Substitutions in a minibinder against the copper chaperone PCu(A)C

The target is the copper chaperone PCu(A)C from Streptomyces.

Target sequence: MGISDARIFLPYGDGRYTSVYFRIANSGDADDELTSVTSPEMEEAMLSTDRSNGQGAASMTMVGSATVPGGGTLAMSPYGLNVMVKTKTKTHWRPGDSVPFVLHFRHSGSRKSLAVVVRPGID

Starting binder sequence: MDKKIYEKLKKAKEENYSTKEILEILKEAKDKYDNDIIEEVYEDAKEALEKEKKGEPNMKIVAYNDEIGIILIQFPNKFYQLRYN

All structures and changes in binding described here are computed predictions, and none has been confirmed by measurement.

1. We begin with N65->D, in the binder's first strand, where the asparagine rests against the target's G13. With this substitution installed, the binder is predicted to be superior to the starting design. The aspartate keeps that contact, adds packing against the target's Y12 and hydrogen-bonds to the G13 backbone. A short carboxylate probably suits the exposed backbone of this loop. This variant becomes the reference, our best design so far.

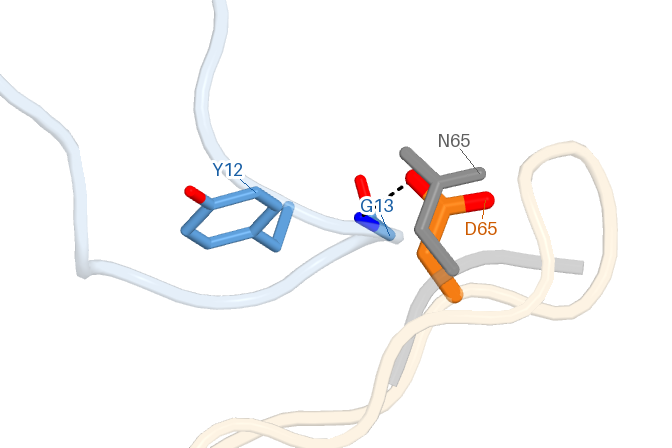
N65->D beside the target's Y12 and G13, with the old side chain gray, the new one orange and target residues blue. Dashes in these pictures mark polar contacts in a single prediction; the text counts only contacts that most of the models share.

2. Next is I37->T, in the binder's third helix, where the isoleucine lies across the target's R51, S52, N53, A57 and A58. Predicted affinity relative to the reference falls. Threonine reaches only the alanines, and the binder's neighboring D36 loses its salt bridge to R51 and hydrogen bond to N53. The smaller, more polar side chain seems to underfill the site, and we keep isoleucine.

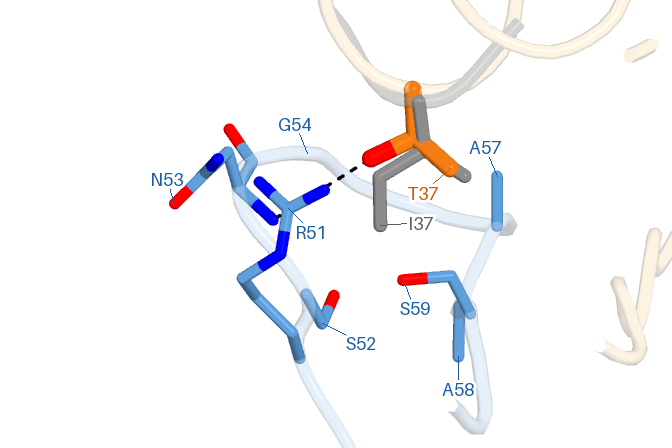
I37->T with the target's R51 to G54 and A57 to S59.

3. In the binder's second strand we try I70->F, replacing a residue that sits against the target's Y12. In the model, this variant engages the target less strongly than the reference does. Phenylalanine still touches Y12, but the binder's L72 and Q81 lose their contacts with it. The bulkier ring may disturb how the tyrosine sits among these neighbors, so I70 stays.

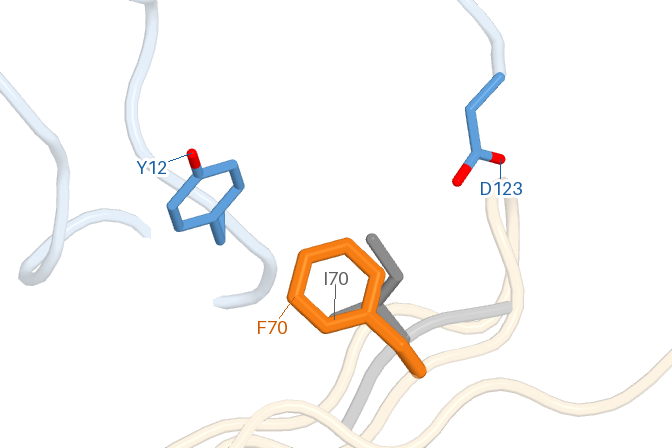
I70->F with the target's Y12 and D123.

4. Now consider D65->E/N77->I. The binder's D65 holds the target's Y12 and G13, while its loop residue N77 packs against the target's M62 and shares a backbone hydrogen bond with it. If the binder takes on both substitutions, its engagement is expected to be severely impaired. Each position keeps its hydrogen bond but loses its packing. Glutamate may be too long and isoleucine awkwardly branched, though we cannot divide the blame. Neither is kept.

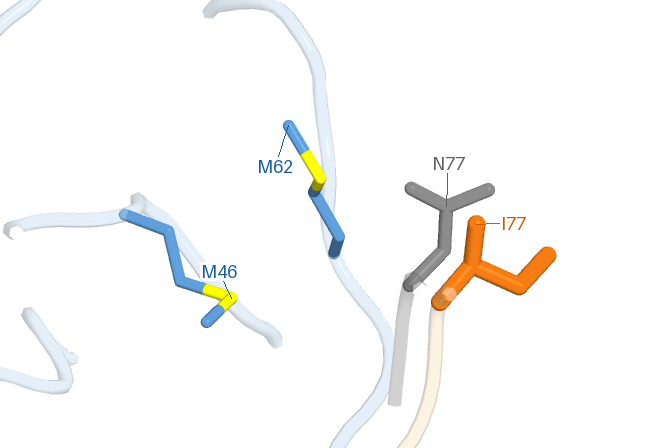
N77->I with the target's M46 and M62.

5. With I37->V we return to the binder isoleucine that spans the target's R51 to N53, A57 and A58. The prediction is an inferior binder. Valine retains N53 and the alanines but lets go of R51 and S52, and a hydrogen bond gained between the binder's Q74 and the target's Y17 does not compensate. Since valine is nonpolar, this suggests that reach matters here as well as hydrophobicity. The reference stands.

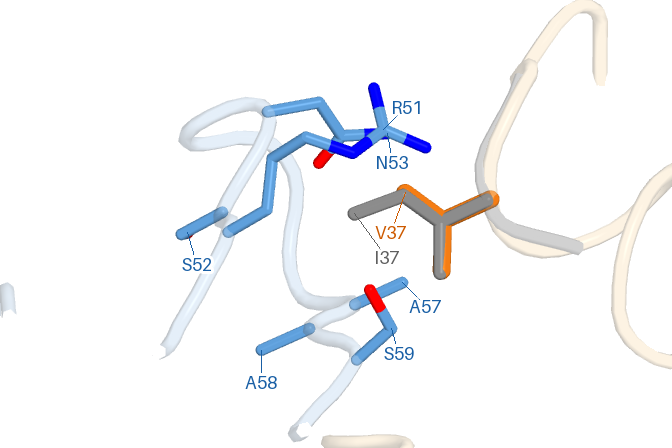
I37->V with the target's R51 to N53 and A57 to S59.

6. I68->R changes a binder loop residue that leans on the target's Y12. Computed affinity rises above that of the reference. Arginine keeps the Y12 contact, extends to the target's P120 and hydrogen-bonds to the backbone of its P11. The long stem probably preserves the nonpolar packing, while the guanidinium group offers a donor that isoleucine lacks. This is our new reference.

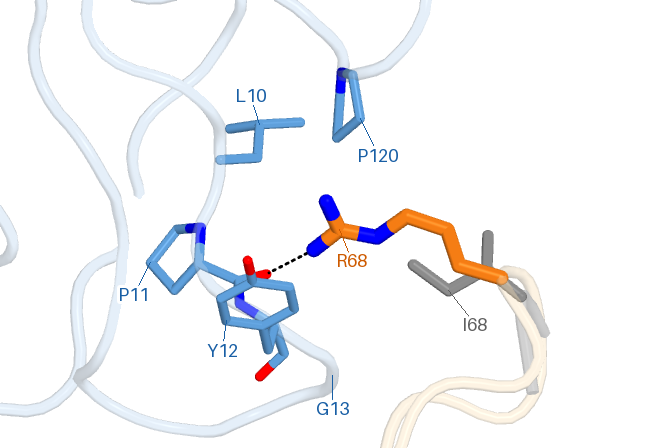
I68->R with the target's L10 to G13 and P120.

7. Q74->S shortens a residue in the binder's second strand that only grazes the target's Y17 and E44. The variant is modelled as engaging about as strongly as the reference. Serine makes no lasting contact, and the binder's N35 loses a hydrogen bond to the backbone of the target's Q55. The glutamine apparently contributes little, but with nothing gained we retain it.

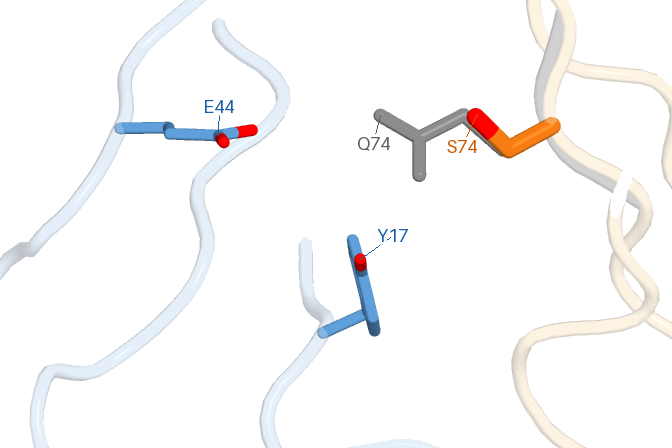
Q74->S with the target's Y17 and E44.

8. Next comes K51->A/Q81->E. The binder's K51, in the third helix, has no steady contact with the target. Its Q81, in the third strand, hydrogen-bonds to the target's Y12 and pairs backbone to backbone with A58. With this pair, engagement will likely be enhanced, according to the prediction. The alanine stays clear of the target, while glutamate keeps both bonds and adds packing against Y12. A carboxylate is a good acceptor for a tyrosine hydroxyl, which could explain the gain, but neither substitution is tested alone. Both enter the reference.

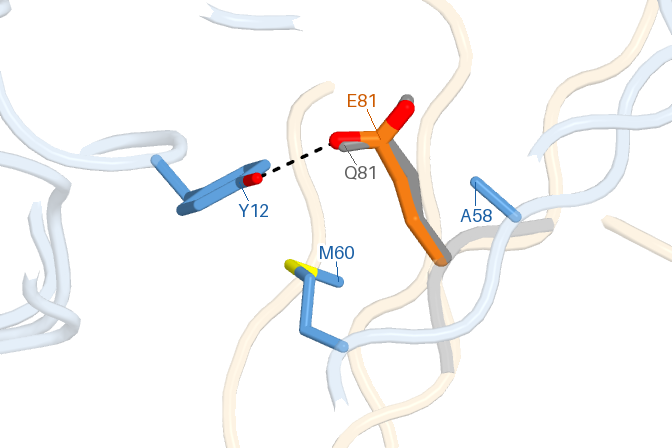
Q81->E with the target's Y12, A58 and M60.

9. N35->L replaces a binder loop residue that hydrogen-bonds to the target's N53 and to the backbone of Q55. With leucine installed, we expect an inferior binder. It rests against Q55 but can form neither bond, and the binder's R68 also loses a hydrogen bond to the backbone of the target's L10. This polar loop seems to prefer a polar partner, and N35 stays.

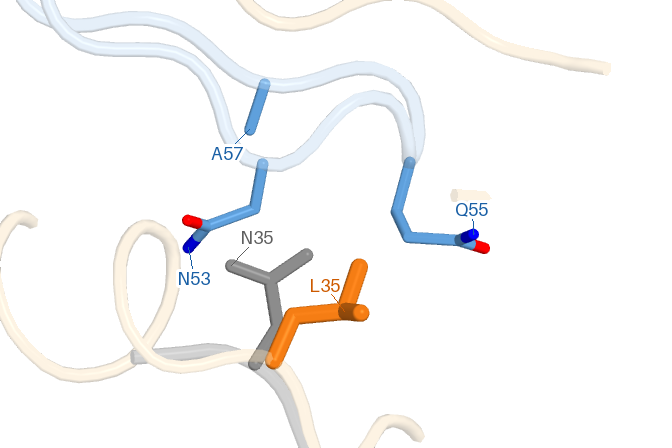
N35->L with the target's N53, Q55 and A57.

10. N77->H revisits the binder residue that packs and pairs with the target's M62. Predicted affinity stays roughly level with the reference. Histidine preserves both the backbone hydrogen bond and the packing, so another flat, polar side chain appears able to do the same job. The reference is unchanged.

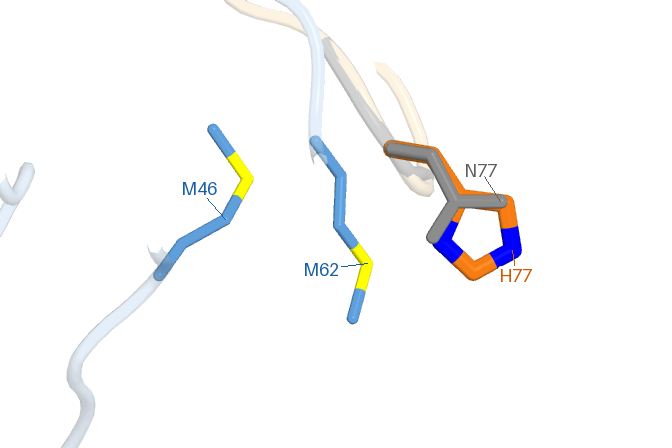
N77->H with the target's M46 and M62.

11. We turn to F79->L, in the binder's third strand. The phenylalanine sits among the target's Y17, M46, M60 and M84, and its backbone bonds to M60. The modelled variant engages the target far less strongly than the reference does. Leucine keeps the backbone bond and touches M60 and M84, but misses Y17 and M46. The binder's K78 and E81 also lose their packing on the target's T61 and Y12, respectively. This methionine-rich patch probably needs the breadth of an aromatic ring, so we keep F79.

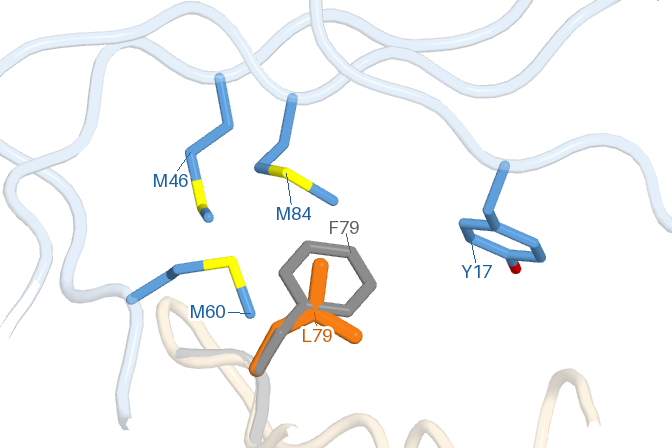
F79->L with the target's Y17, M46, M60 and M84.

12. I37->M/E40->L alters the binder's third helix, where I37 covers the target's R51 to N53, A57 and A58, and E40 forms a salt bridge with R51. If the binder takes on both, its engagement is predicted to be impaired. Methionine touches only the alanines, and leucine makes no steady contact. The binder's D36 also loses its bridge to R51, and R68 its bond to L10. Leaving R51 without acidic partners is a plausible cause, though poorer packing at position 37 may contribute. We discard the pair.

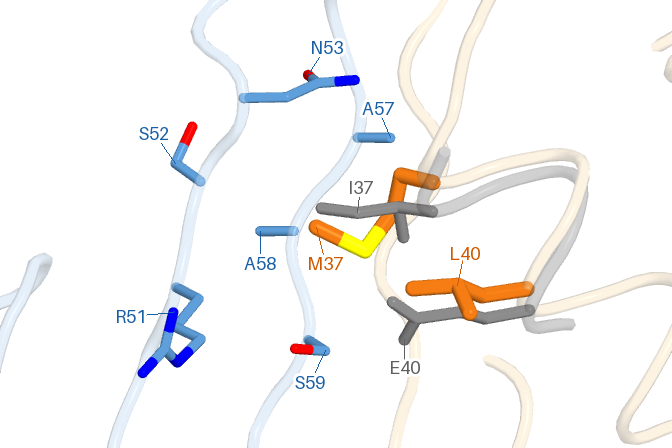
I37->M/E40->L with the target's R51 to N53 and A57 to S59.

13. V62->A trims a residue in the binder's first strand that touches the target's Y17. The computed result is a roughly equivalent binder. Alanine still reaches Y17, the binder's K60 gains a hydrogen bond to that tyrosine, and its L72 now meets the target's M84. However, K60 also comes near the target's like-charged K86. These shifts may balance out, and the reference keeps valine.

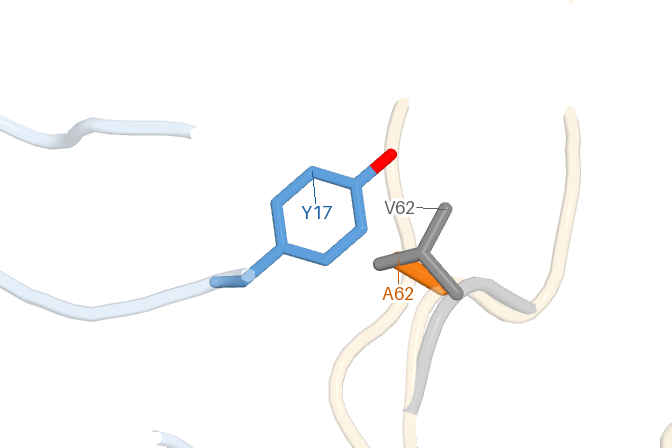
V62->A with the target's Y17.

14. E81->M replaces the binder glutamate that packs against and hydrogen-bonds to the target's Y12 while pairing with the A58 backbone. Relative to the reference, predicted affinity falls. Methionine keeps the pairing and packs against the target's Y12 and M60, but the hydrogen bond to Y12 is gone, as is the one from the binder's N35 to Q55. Extra nonpolar contact apparently cannot replace a good acceptor here, so E81 stays.

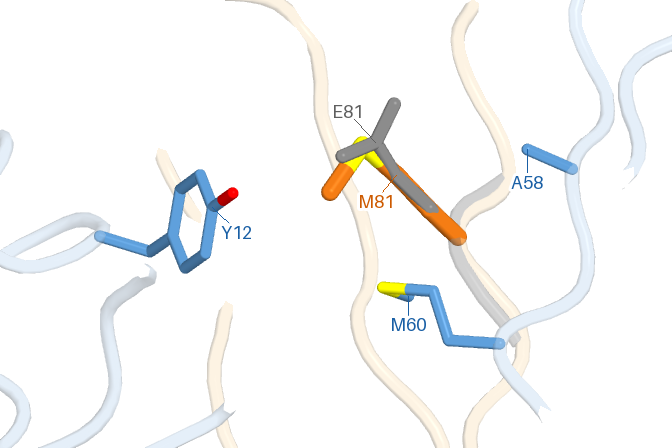
E81->M with the target's Y12, A58 and M60.

15. K78->Y changes a lysine in the binder's third strand that lies against the target's T61. This variant is predicted to engage far less strongly than the reference. Tyrosine still touches T61, and the only contact lost is the salt bridge from the binder's D36 to the target's R51. The contacts do not readily explain so large a drop. We keep the lysine.

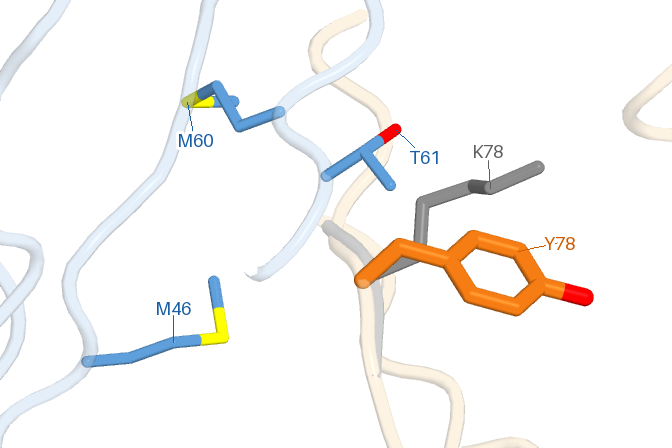
K78->Y with the target's M46, M60 and T61.

16. In R68->G/F79->L, the binder's arginine starts out bonded to the backbone of the target's L10 and P11 and packed against Y12 and P120, while its phenylalanine sits among Y17, M46, M60 and M84. With both substitutions, engagement is expected to be greatly impaired. Glycine makes no steady contact, and leucine again misses Y17 and M46. The binder's D65 also loses its bond to G13, and E81 its packing on Y12. F79->L alone already gives a large predicted loss, so the glycine's share is uncertain. Neither is carried forward.

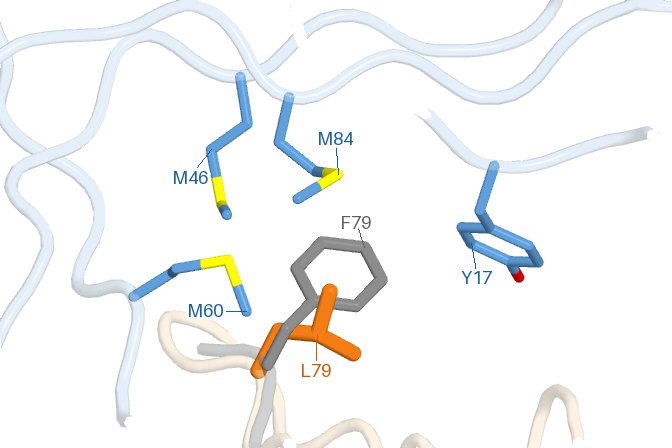
F79->L with the target's Y17, M46, M60 and M84.

17. F79->N/R83->H changes two residues in the binder's third strand: the phenylalanine in the target's methionine patch, and an arginine that packs and pairs with the target's G56. The prediction is a far inferior binder. Histidine preserves the G56 contacts, whereas asparagine holds only M60, and new packing of the binder's E81 against M60 does not make up the difference. The missing aromatic ring is the likelier cause, although this variant does not isolate it. The reference stands.

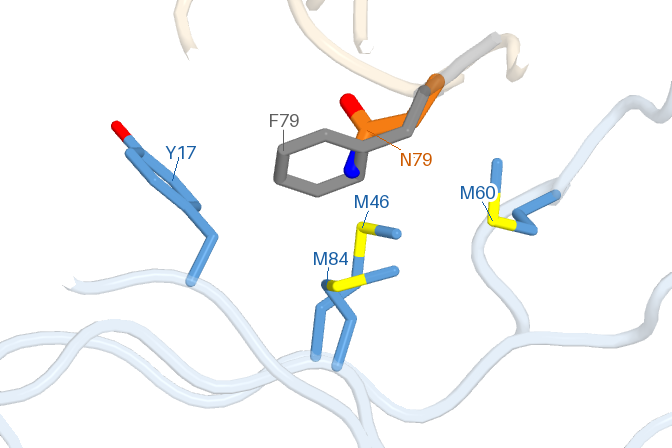
F79->N with the target's Y17, M46, M60 and M84.

The best design overall is variant 8, which carries K51->A/N65->D/I68->R/Q81->E. It is predicted to bind far better than the starting design, with a confidently modelled interface.

Final binder sequence: MDKKIYEKLKKAKEENYSTKEILEILKEAKDKYDNDIIEEVYEDAKEALEAEKKGEPNMKIVAYDDERGIILIQFPNKFYELRYN

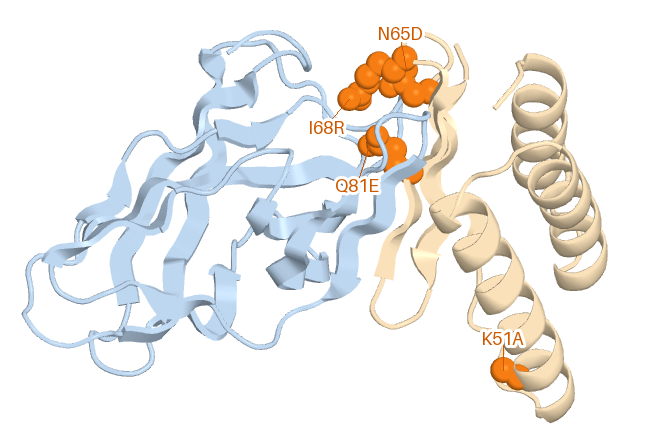
The final complex, with the target pale blue, the binder pale orange and side chains that differ from the start shown as orange spheres.

So what does this target want? The predictions favor a binder whose residues 77 to 83 run alongside the target's G56 to M62, joined by backbone hydrogen bonds. On that strand, they favor an aromatic ring at position 79 to cover the target's Y17, M46, M60 and M84, and lysine over tyrosine at 78.

Around the target's Y12 loop, they favor polar side chains that also pack: aspartate at binder position 65, arginine at 68 and an acceptor such as glutamate at 81, with isoleucine at 70. At the target's R51 to A58 hairpin, they favor isoleucine at binder position 37, flanked by the hydrogen-bonding N35 and the acidic D36 and E40. Positions 62, 74 and 77 look more forgiving, tolerating alanine, serine and histidine, respectively.

The predictions argue against shrinking the binder's side chains at 37 or 79, putting bulky rings at 70 or 78, and trading the hydrogen bonds at 35 or 81 for purely nonpolar contact.